# Reading the interface between a minibinder and OsmC

The target was osmotically inducible protein OsmC from Alphaproteobacteria, possibly a single domain of it. Its binding site lay mainly along a strand and the loops nearby.

Target sequence: MNVNVNENRNKRARVAKAAHVSGCRMDLSVRHFGPMTADEPEIAGGTDKGPSPLEYVTSGLAACQLVTVTKIADAMEFSYSDLTVDAEADVKFRAAKGAMSPIPRFSAARLVVRMQSPEPPERRAQLEELVEERCPVSNLFLDAGLAPEVVWTFEPA

Starting minibinder, 87 residues: MYDLPEETLEDLEEYAEKAKELAEKGKVEELVEYFEELDEDLTMEEYLVFMYMLYEKLGMDPLENVRKNVGYKSPEEVAENIIKKIQ

Backbone model:
């Protein structure tokens, strides 16, 4: 039974598909984009033919922050160039006392936003506040109790 | 295989050497406590590399053993297996 008839009013979901290839390797696709390879490194049981799933999540954090910067900066008419965003996310194996096997969890996230800009400090502060508030993937980490630590670097133009 | 900083790799090797010494004592409880201590401190990737180095130092196939035990067996099961194999 499909229970979604009453939820037809729902807006577009983001849809991603993972198709198994072999071992830990898979083909990912999103809309008409793909295939994109995901795998695991050899030490984790894969063949290292593409980024791991956790690396795709980390890349999504970086990409979402970057897009948020571009959209907010455009709305502010904020001048910038050479924008980059680096993301890091830690995962820990946690064998809780009494646990029978480890449970991996994200444990921390960090972002470094870099750009060249002639904008004054008060405009930089405004950009930082709006971006940190409005990045949906950052908010996913925040809601999980893992607010990303964000470093902003503005170089003279 | 590893994309960790050299400084980190040096630390992990030191940890693996200490774990090897504990395993050679044959005391499961001490080895389990050390595994649990490192599990709290290390990322998953660092822990995998630490275990790889440990198996390597013990003369056990590192890829085979990391793959079989990681995320699958408790620290106690892993420690018991190691001590049994090196006797």
């Amino acid at each position: 039974m499909n229970v979604n008839v009453n939820e037809n009013r729902n807006k577009r979901a983001r849809v991603a598909k993972a198709a198994h290839v072999s071992g830990c390797r898979m083909d990912l696709s999103v809309r008409h984009f793909g295939p994109m390879t995901a795998d695991e490194p050899e030490i984790a049981g894969g063949t290292d033919k593409g980024p791991s799933p956790l690396e795709y999540v980390t890349s999504g954090l970086a990409a979402c922050q970057l897009v948020t910067v571009t959209k907010i900066a455009d709305a502010m008419e904020f001048s910038y160039s050479d924008l980059t965003v680096d993301a890091e996310a830690d995962v820990k194996f946690r064998a809780a006392k009494g646990a029978m096997s480890p449970i991996p969890r994200f444990s921390a996230a960090r972002l470094v936003v870099r750009m060249q800009s002639p904008e004054p400090p008060e405009r930089r502060a405004q950009l930082e506040e709006l971006v940190e508030e409005r990045c949906p993937v950052s908010n996913l980490f925040l809601d999980a109790g893992l607010a990303p630590e964000v470093v902003w670097t503005f170089e003279p133009a | 295989m590893y994309d960790l900083p050299e400084e980190t790799l040096e630390d992990l090797e030191e940890y693996a050497e200490k774990a090897k010494e504990l395993a050679e004592k044959g005391k499961v409880e001490e080895l389990v406590e050390y595994f649990e201590e490192l599990d709290e401190d290390l990322t998953m990737e660092e822990y995998l590399v630490f275990m790889y180095m440990l198996y390597e130092k013990l003369g056990m196939d590192p890829l085979e053993n990391v793959r079989k035990n990681v995320g699958y067996k408790s620290p106690e099961e892993v420690a018991e297996n190691i001590i049994k194999k090196i006797q």

The site included the target's strand D90–F93 and its loops P41–G46 and A99–P102. Each mutant was compared with the parent sequence, meaning the best design up to that point. All structures and binding outcomes here were computed, and none was measured in an experiment.

## 1. L48Q+K73R

Owing to L48Q+K73R, the predicted complex weakened. Binder L48, in helix 3, had rested against target I43 and F93, while binder K73 only grazed target M100 and P102. The mutant could not be placed reliably. A polar glutamine between hydrophobic partners was the likelier culprit, though neither mutation was tested alone.

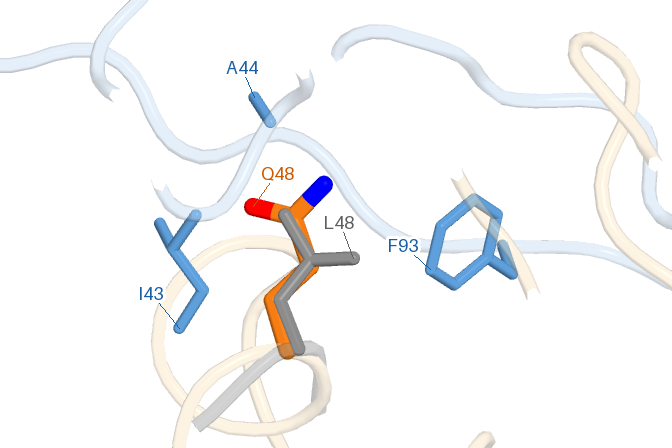
L48Q near target I43, A44 and F93, with the old side chain gray, the new one orange and target residues blue. Only one of the repeated predictions is pictured each time, with dashes for its possible hydrogen bonds; some don't hold up in repeat predictions, and the text doesn't count them.

## 2. E40H

Mutant E40H preserved predicted binding. This helix 2 position kept its backbone hydrogen bond to target K92, and histidine added a contact with target K97. That brought no clear benefit, so the parent sequence stayed.

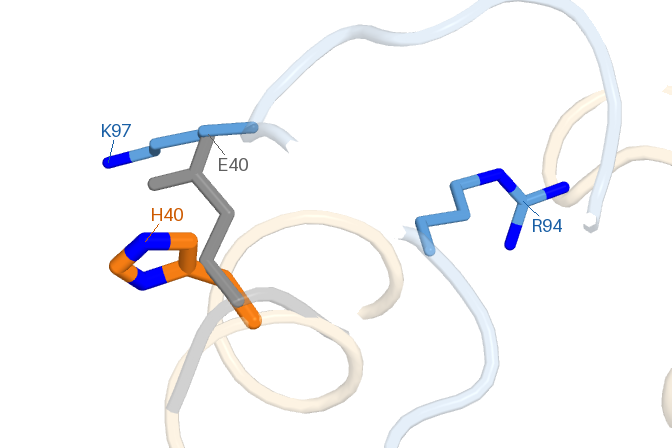
E40H with target R94 and K97.

## 3. L63G

For L63G, the computed call was worse. Leucine in helix 4 had leaned on target E42 and I43, and the mutant had no dependable binding arrangement. Glycine removes the side chain and tends to loosen helices, either of which could explain the loss.

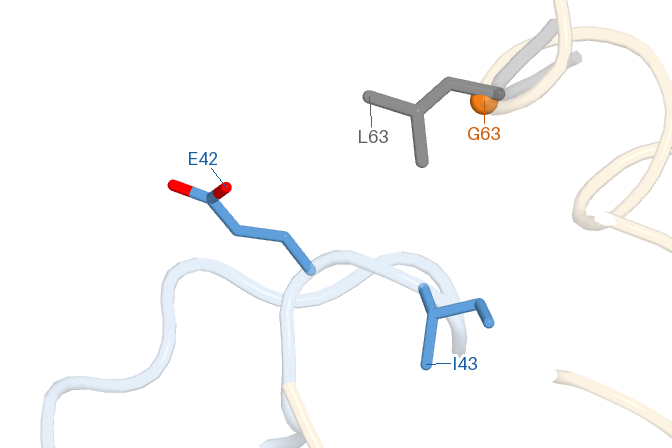
L63G with target E42 and I43.

## 4. V70A

With V70A, the modelled complex held about as before. This loop residue traded a faint contact with target F93 for an equally faint one with target P102, suggesting that little depended on it. Valine was retained.

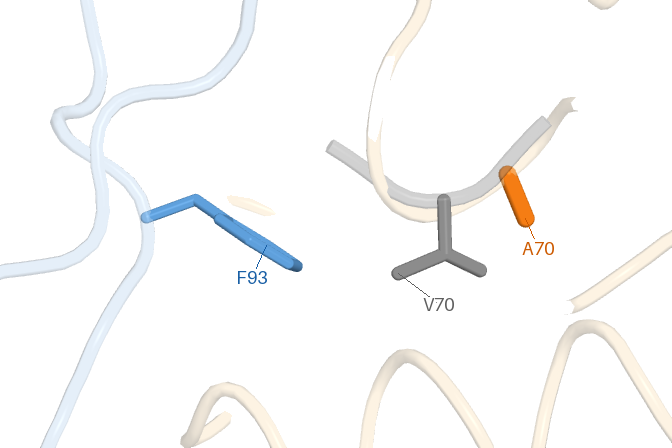
V70A with target F93.

## 5. L42V+L63F

Mutant L42V+L63F diminished predicted binding. Binder L42 had only brushed target K92, whereas binder L63 had sat against target E42 and I43. The new contacts were too uncertain to read. Taken with L63G, the result hinted that position 63 suited leucine's size and shape, although L42V may have contributed.

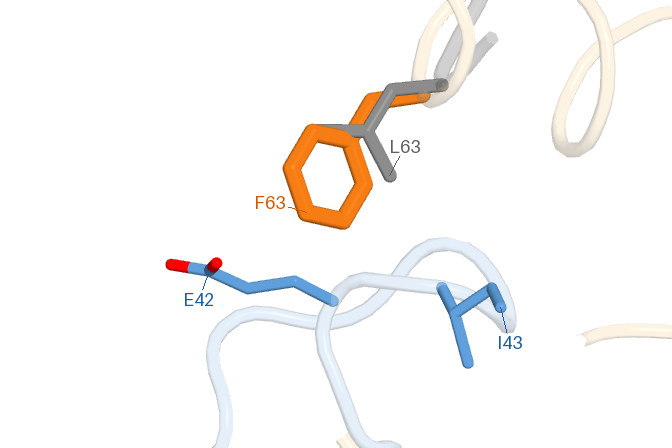
L63F with target E42 and I43.

## 6. D41E+V49Y

For D41E+V49Y, the prediction was no real difference. Binder position 41 stayed acidic and only skimmed target K92. The larger tyrosine at 49 made fuller contact with target I43 than valine had, but the pair gained nothing overall and was set aside.

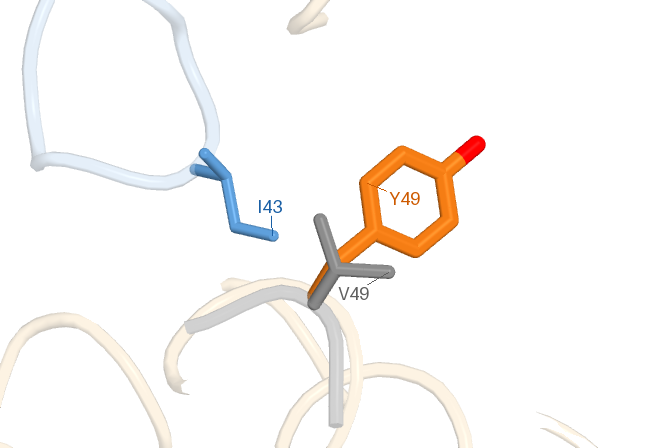
V49Y with target I43.

## 7. L42E

After L42E, the predicted complex was about as strong as before. Leucine and glutamate both made only marginal contact with target K92, so the new negative charge apparently found no useful salt bridge. The parent sequence kept leucine.

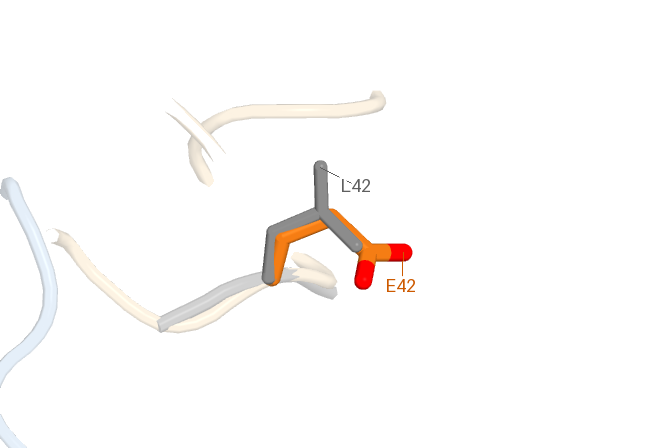
L42E, with no target residue close enough to be drawn.

## 8. Y47W+E77D

Mutant Y47W+E77D sharply diminished predicted binding. Binder Y47, in helix 3, had pressed against target F93, while binder E77 hardly reached target M100. No trustworthy placement emerged for the mutant. Tryptophan's larger ring may have crowded the aromatic contact, but its effect was not separated from that of E77D.

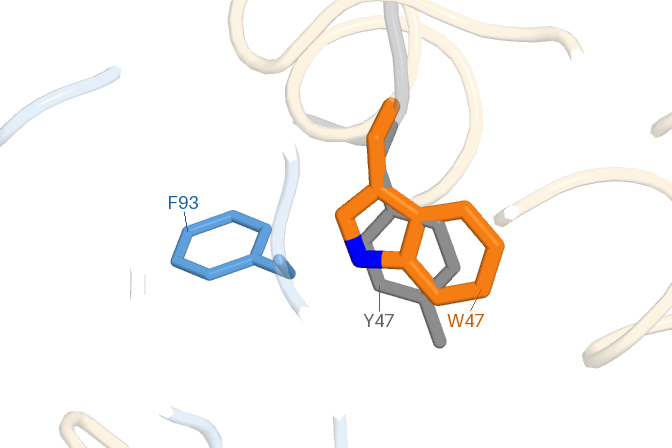
Y47W with target F93.

## 9. E40D

For E40D, the computed call was essentially a tie, and glutamate stayed. The backbone hydrogen bond to target K92 survived, as it had with histidine. A bond made through the main chain can tolerate different side chains, which probably explains both results.

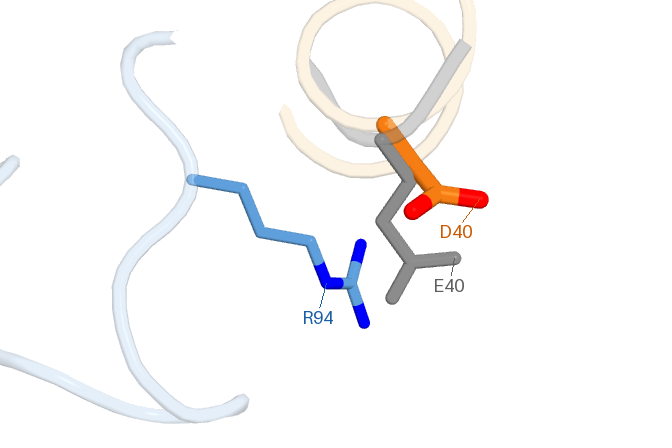
E40D with target R94.

## 10. D39M+L42Q

Owing to D39M+L42Q, the predicted complex strengthened, and this mutant became the parent sequence. Binder D39, in helix 2, had touched target F93 and hydrogen-bonded to the backbone of target A95. Methionine gave up that bond but lay against target F93, A95 and P102, a nonpolar patch plausibly better suited to it than to a charge. Binder Q42 remained at the fringe of target K92, so methionine was the likelier, though unproven, source of the gain.

Elsewhere, binder Y72 met target F93, binder S74 met target A99, binder L48 shifted from target I43 to A44, and binder R67 lost its contact with target G45.

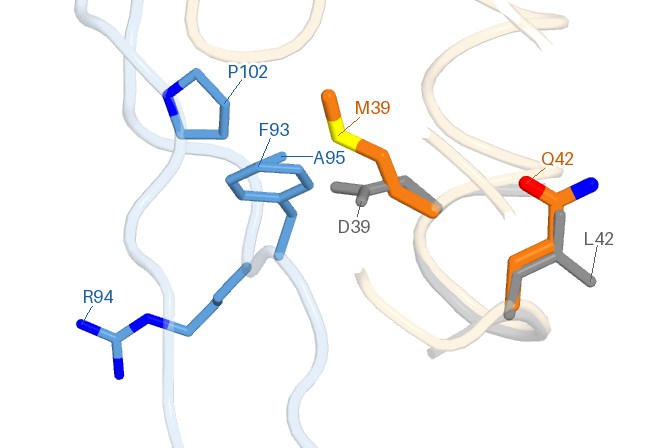
D39M+L42Q with target F93, R94, A95 and P102.

## 11. Q42L+M44E

Mutant Q42L+M44E preserved predicted binding and was not carried forward. Like methionine, glutamate at binder position 44 formed a backbone-to-backbone hydrogen bond with target V91 and lay against V91 and F93. Position 42 stayed peripheral. Binder L48 and L63 regained target I43, while binder Y72 lost target F93. The mutations may each have been neutral, or their effects may have cancelled.

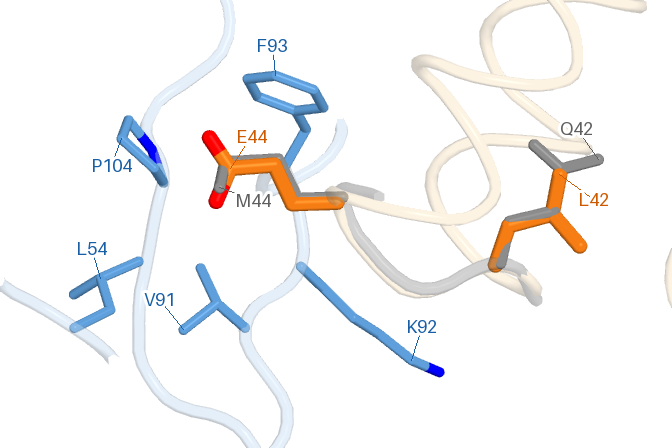
Q42L+M44E with target L54, V91, K92, F93 and P104.

## 12. Y2V+T43Q

For Y2V+T43Q, the prediction was little difference, leaving the parent sequence in place. Valine kept tyrosine's contacts with target P41 and I43, suggesting that a ring was unnecessary there. Glutamine at binder position 43 added a hydrogen bond to target D90, but such bonds compete with water and often yield little.

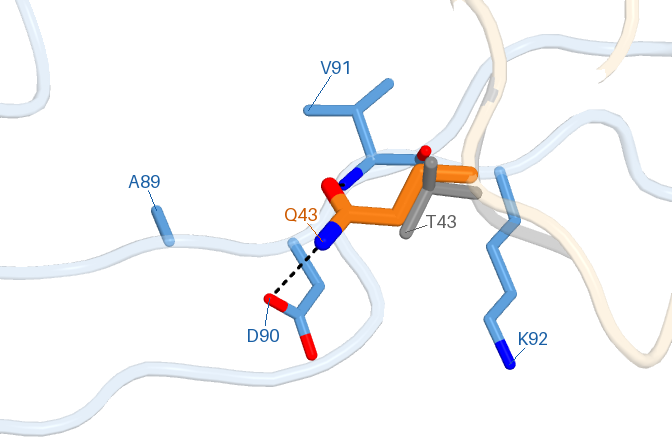
T43Q with target A89, D90, V91 and K92.

## 13. Y72K+P75I

Owing to Y72K+P75I, the modelled complex grew stronger, and both mutations entered the parent sequence. Binder position 72 gave up target F93 and now only grazed target S101. In helix 5, where proline had made no lasting contact, isoleucine reached target A95 and P102. Binder V70 also settled against target F93, and binder V66 against target A44 and G45. Better coverage of the nonpolar patch was a plausible cause, though the pair was never split.

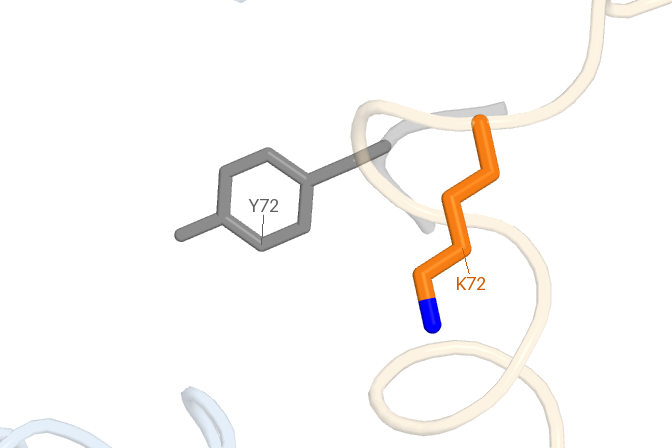
Y72K, with the old binder laid onto the new pose and no target residue close enough to be drawn.

## 14. T43M+K72L

Mutant T43M+K72L left expected binding about the same and was not kept. Methionine retained threonine's contact with target D90 and extended to K92, while leucine at binder position 72 formed a backbone hydrogen bond to target S101. The contacts did not explain why these additions brought no gain.

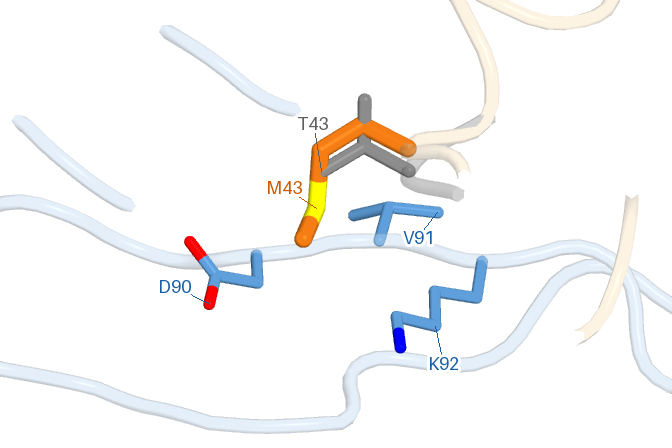
T43M with target D90, V91 and K92.

## 15. K72H+S74F

For K72H+S74F, the computed call was far worse. Histidine, like lysine, scarcely met target S101. Binder S74 had nestled against target A99, and phenylalanine touched both A99 and M100. More contact alone could not explain the drop, but a bulky residue may have strained the meeting of these loops.

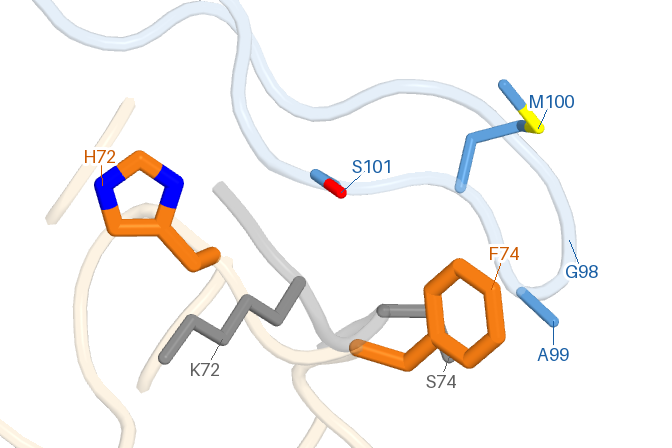
K72H+S74F with target G98, A99, M100 and S101.

## 16. M1H+S74L

Owing to M1H+S74L, the predicted complex weakened greatly. Histidine at the binder's first position brushed target I43, where methionine had made no stable contact. Leucine at 74 reached target M100 as well as A99, while binder V66 lost target G45 and binder V70 lost target F93. A second large loss with a bigger residue at 74 suggested a need for serine's small size or polarity, although each came with another mutation.

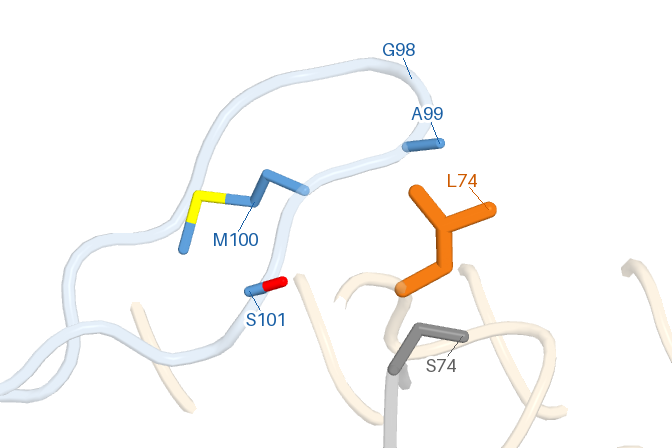
S74L with target G98, A99, M100 and S101.

## 17. Q42L

Mutant Q42L enhanced predicted binding and became the parent sequence. The restored leucine, like glutamine, hardly met target K92. However, binder L48 regained target I43 and binder L63 regained target E42 and I43, while binder V66 left target A44 and G45, and binder V70 left target F93. The benefit was probably indirect and dependent on the surrounding sequence, since L42E had been neutral and Q42L had brought no gain alongside M44E.

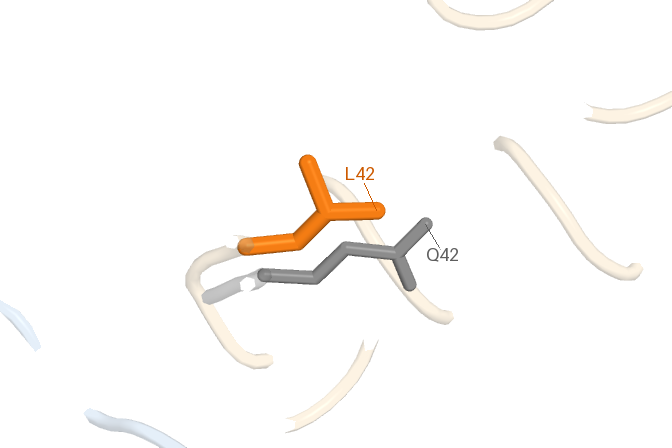
Q42L, with no target residue near enough to be drawn.

## The final design

The best design was mutant 17, which differed from the start by D39M+Y72K+P75I. It was predicted to bind far better than the start, with a confidently modelled interface.

Final sequence: MYDLPEETLEDLEEYAEKAKELAEKGKVEELVEYFEELMEDLTMEEYLVFMYMLYEKLGMDPLENVRKNVGKKSIEEVAENIIKKIQ

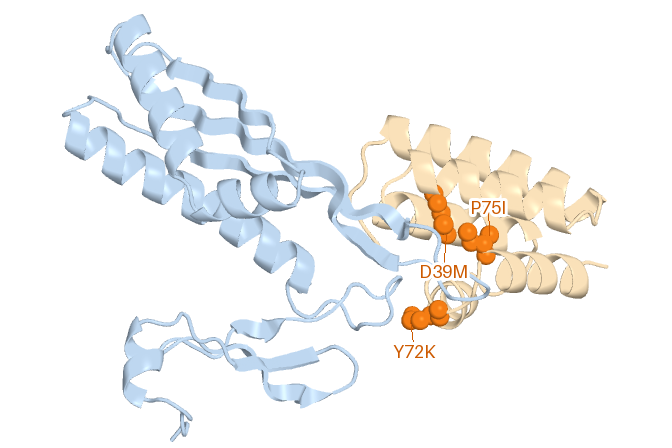
The whole final complex, with the target pale blue, the binder pale orange and side chains that differ from the start as orange spheres.

## What this target wants from a binder

The predictions favored hydrophobic coverage of two areas. Target I43 was surrounded by binder M1, Y2, L48, Y52, L63 and V66, with binder R67 hydrogen-bonding to the backbone of target E42 and G46. Target F93 was covered by binder M39, M44, Y47 and L48. The favored combination had methionine at 39, tyrosine at 47 and leucines at 48 and 63, supported by leucine at 42 and the K72 and I75 pair, although none of those last three held a firm target contact in the final model.

Binder positions 40 and 44 supplied backbone hydrogen bonds to target K92 and V91 and tolerated the replacements tried. Extra contacts from binder positions 40, 43 and 49 brought no evident advantage.

The predictions favored keeping a small serine at 74, beside target A99, and disfavored glycine at 63. With the caution that these came from paired mutations, they also argued against glutamine at 48, phenylalanine at 63 and, most strongly, tryptophan at 47 or a bulky hydrophobic side chain at 74.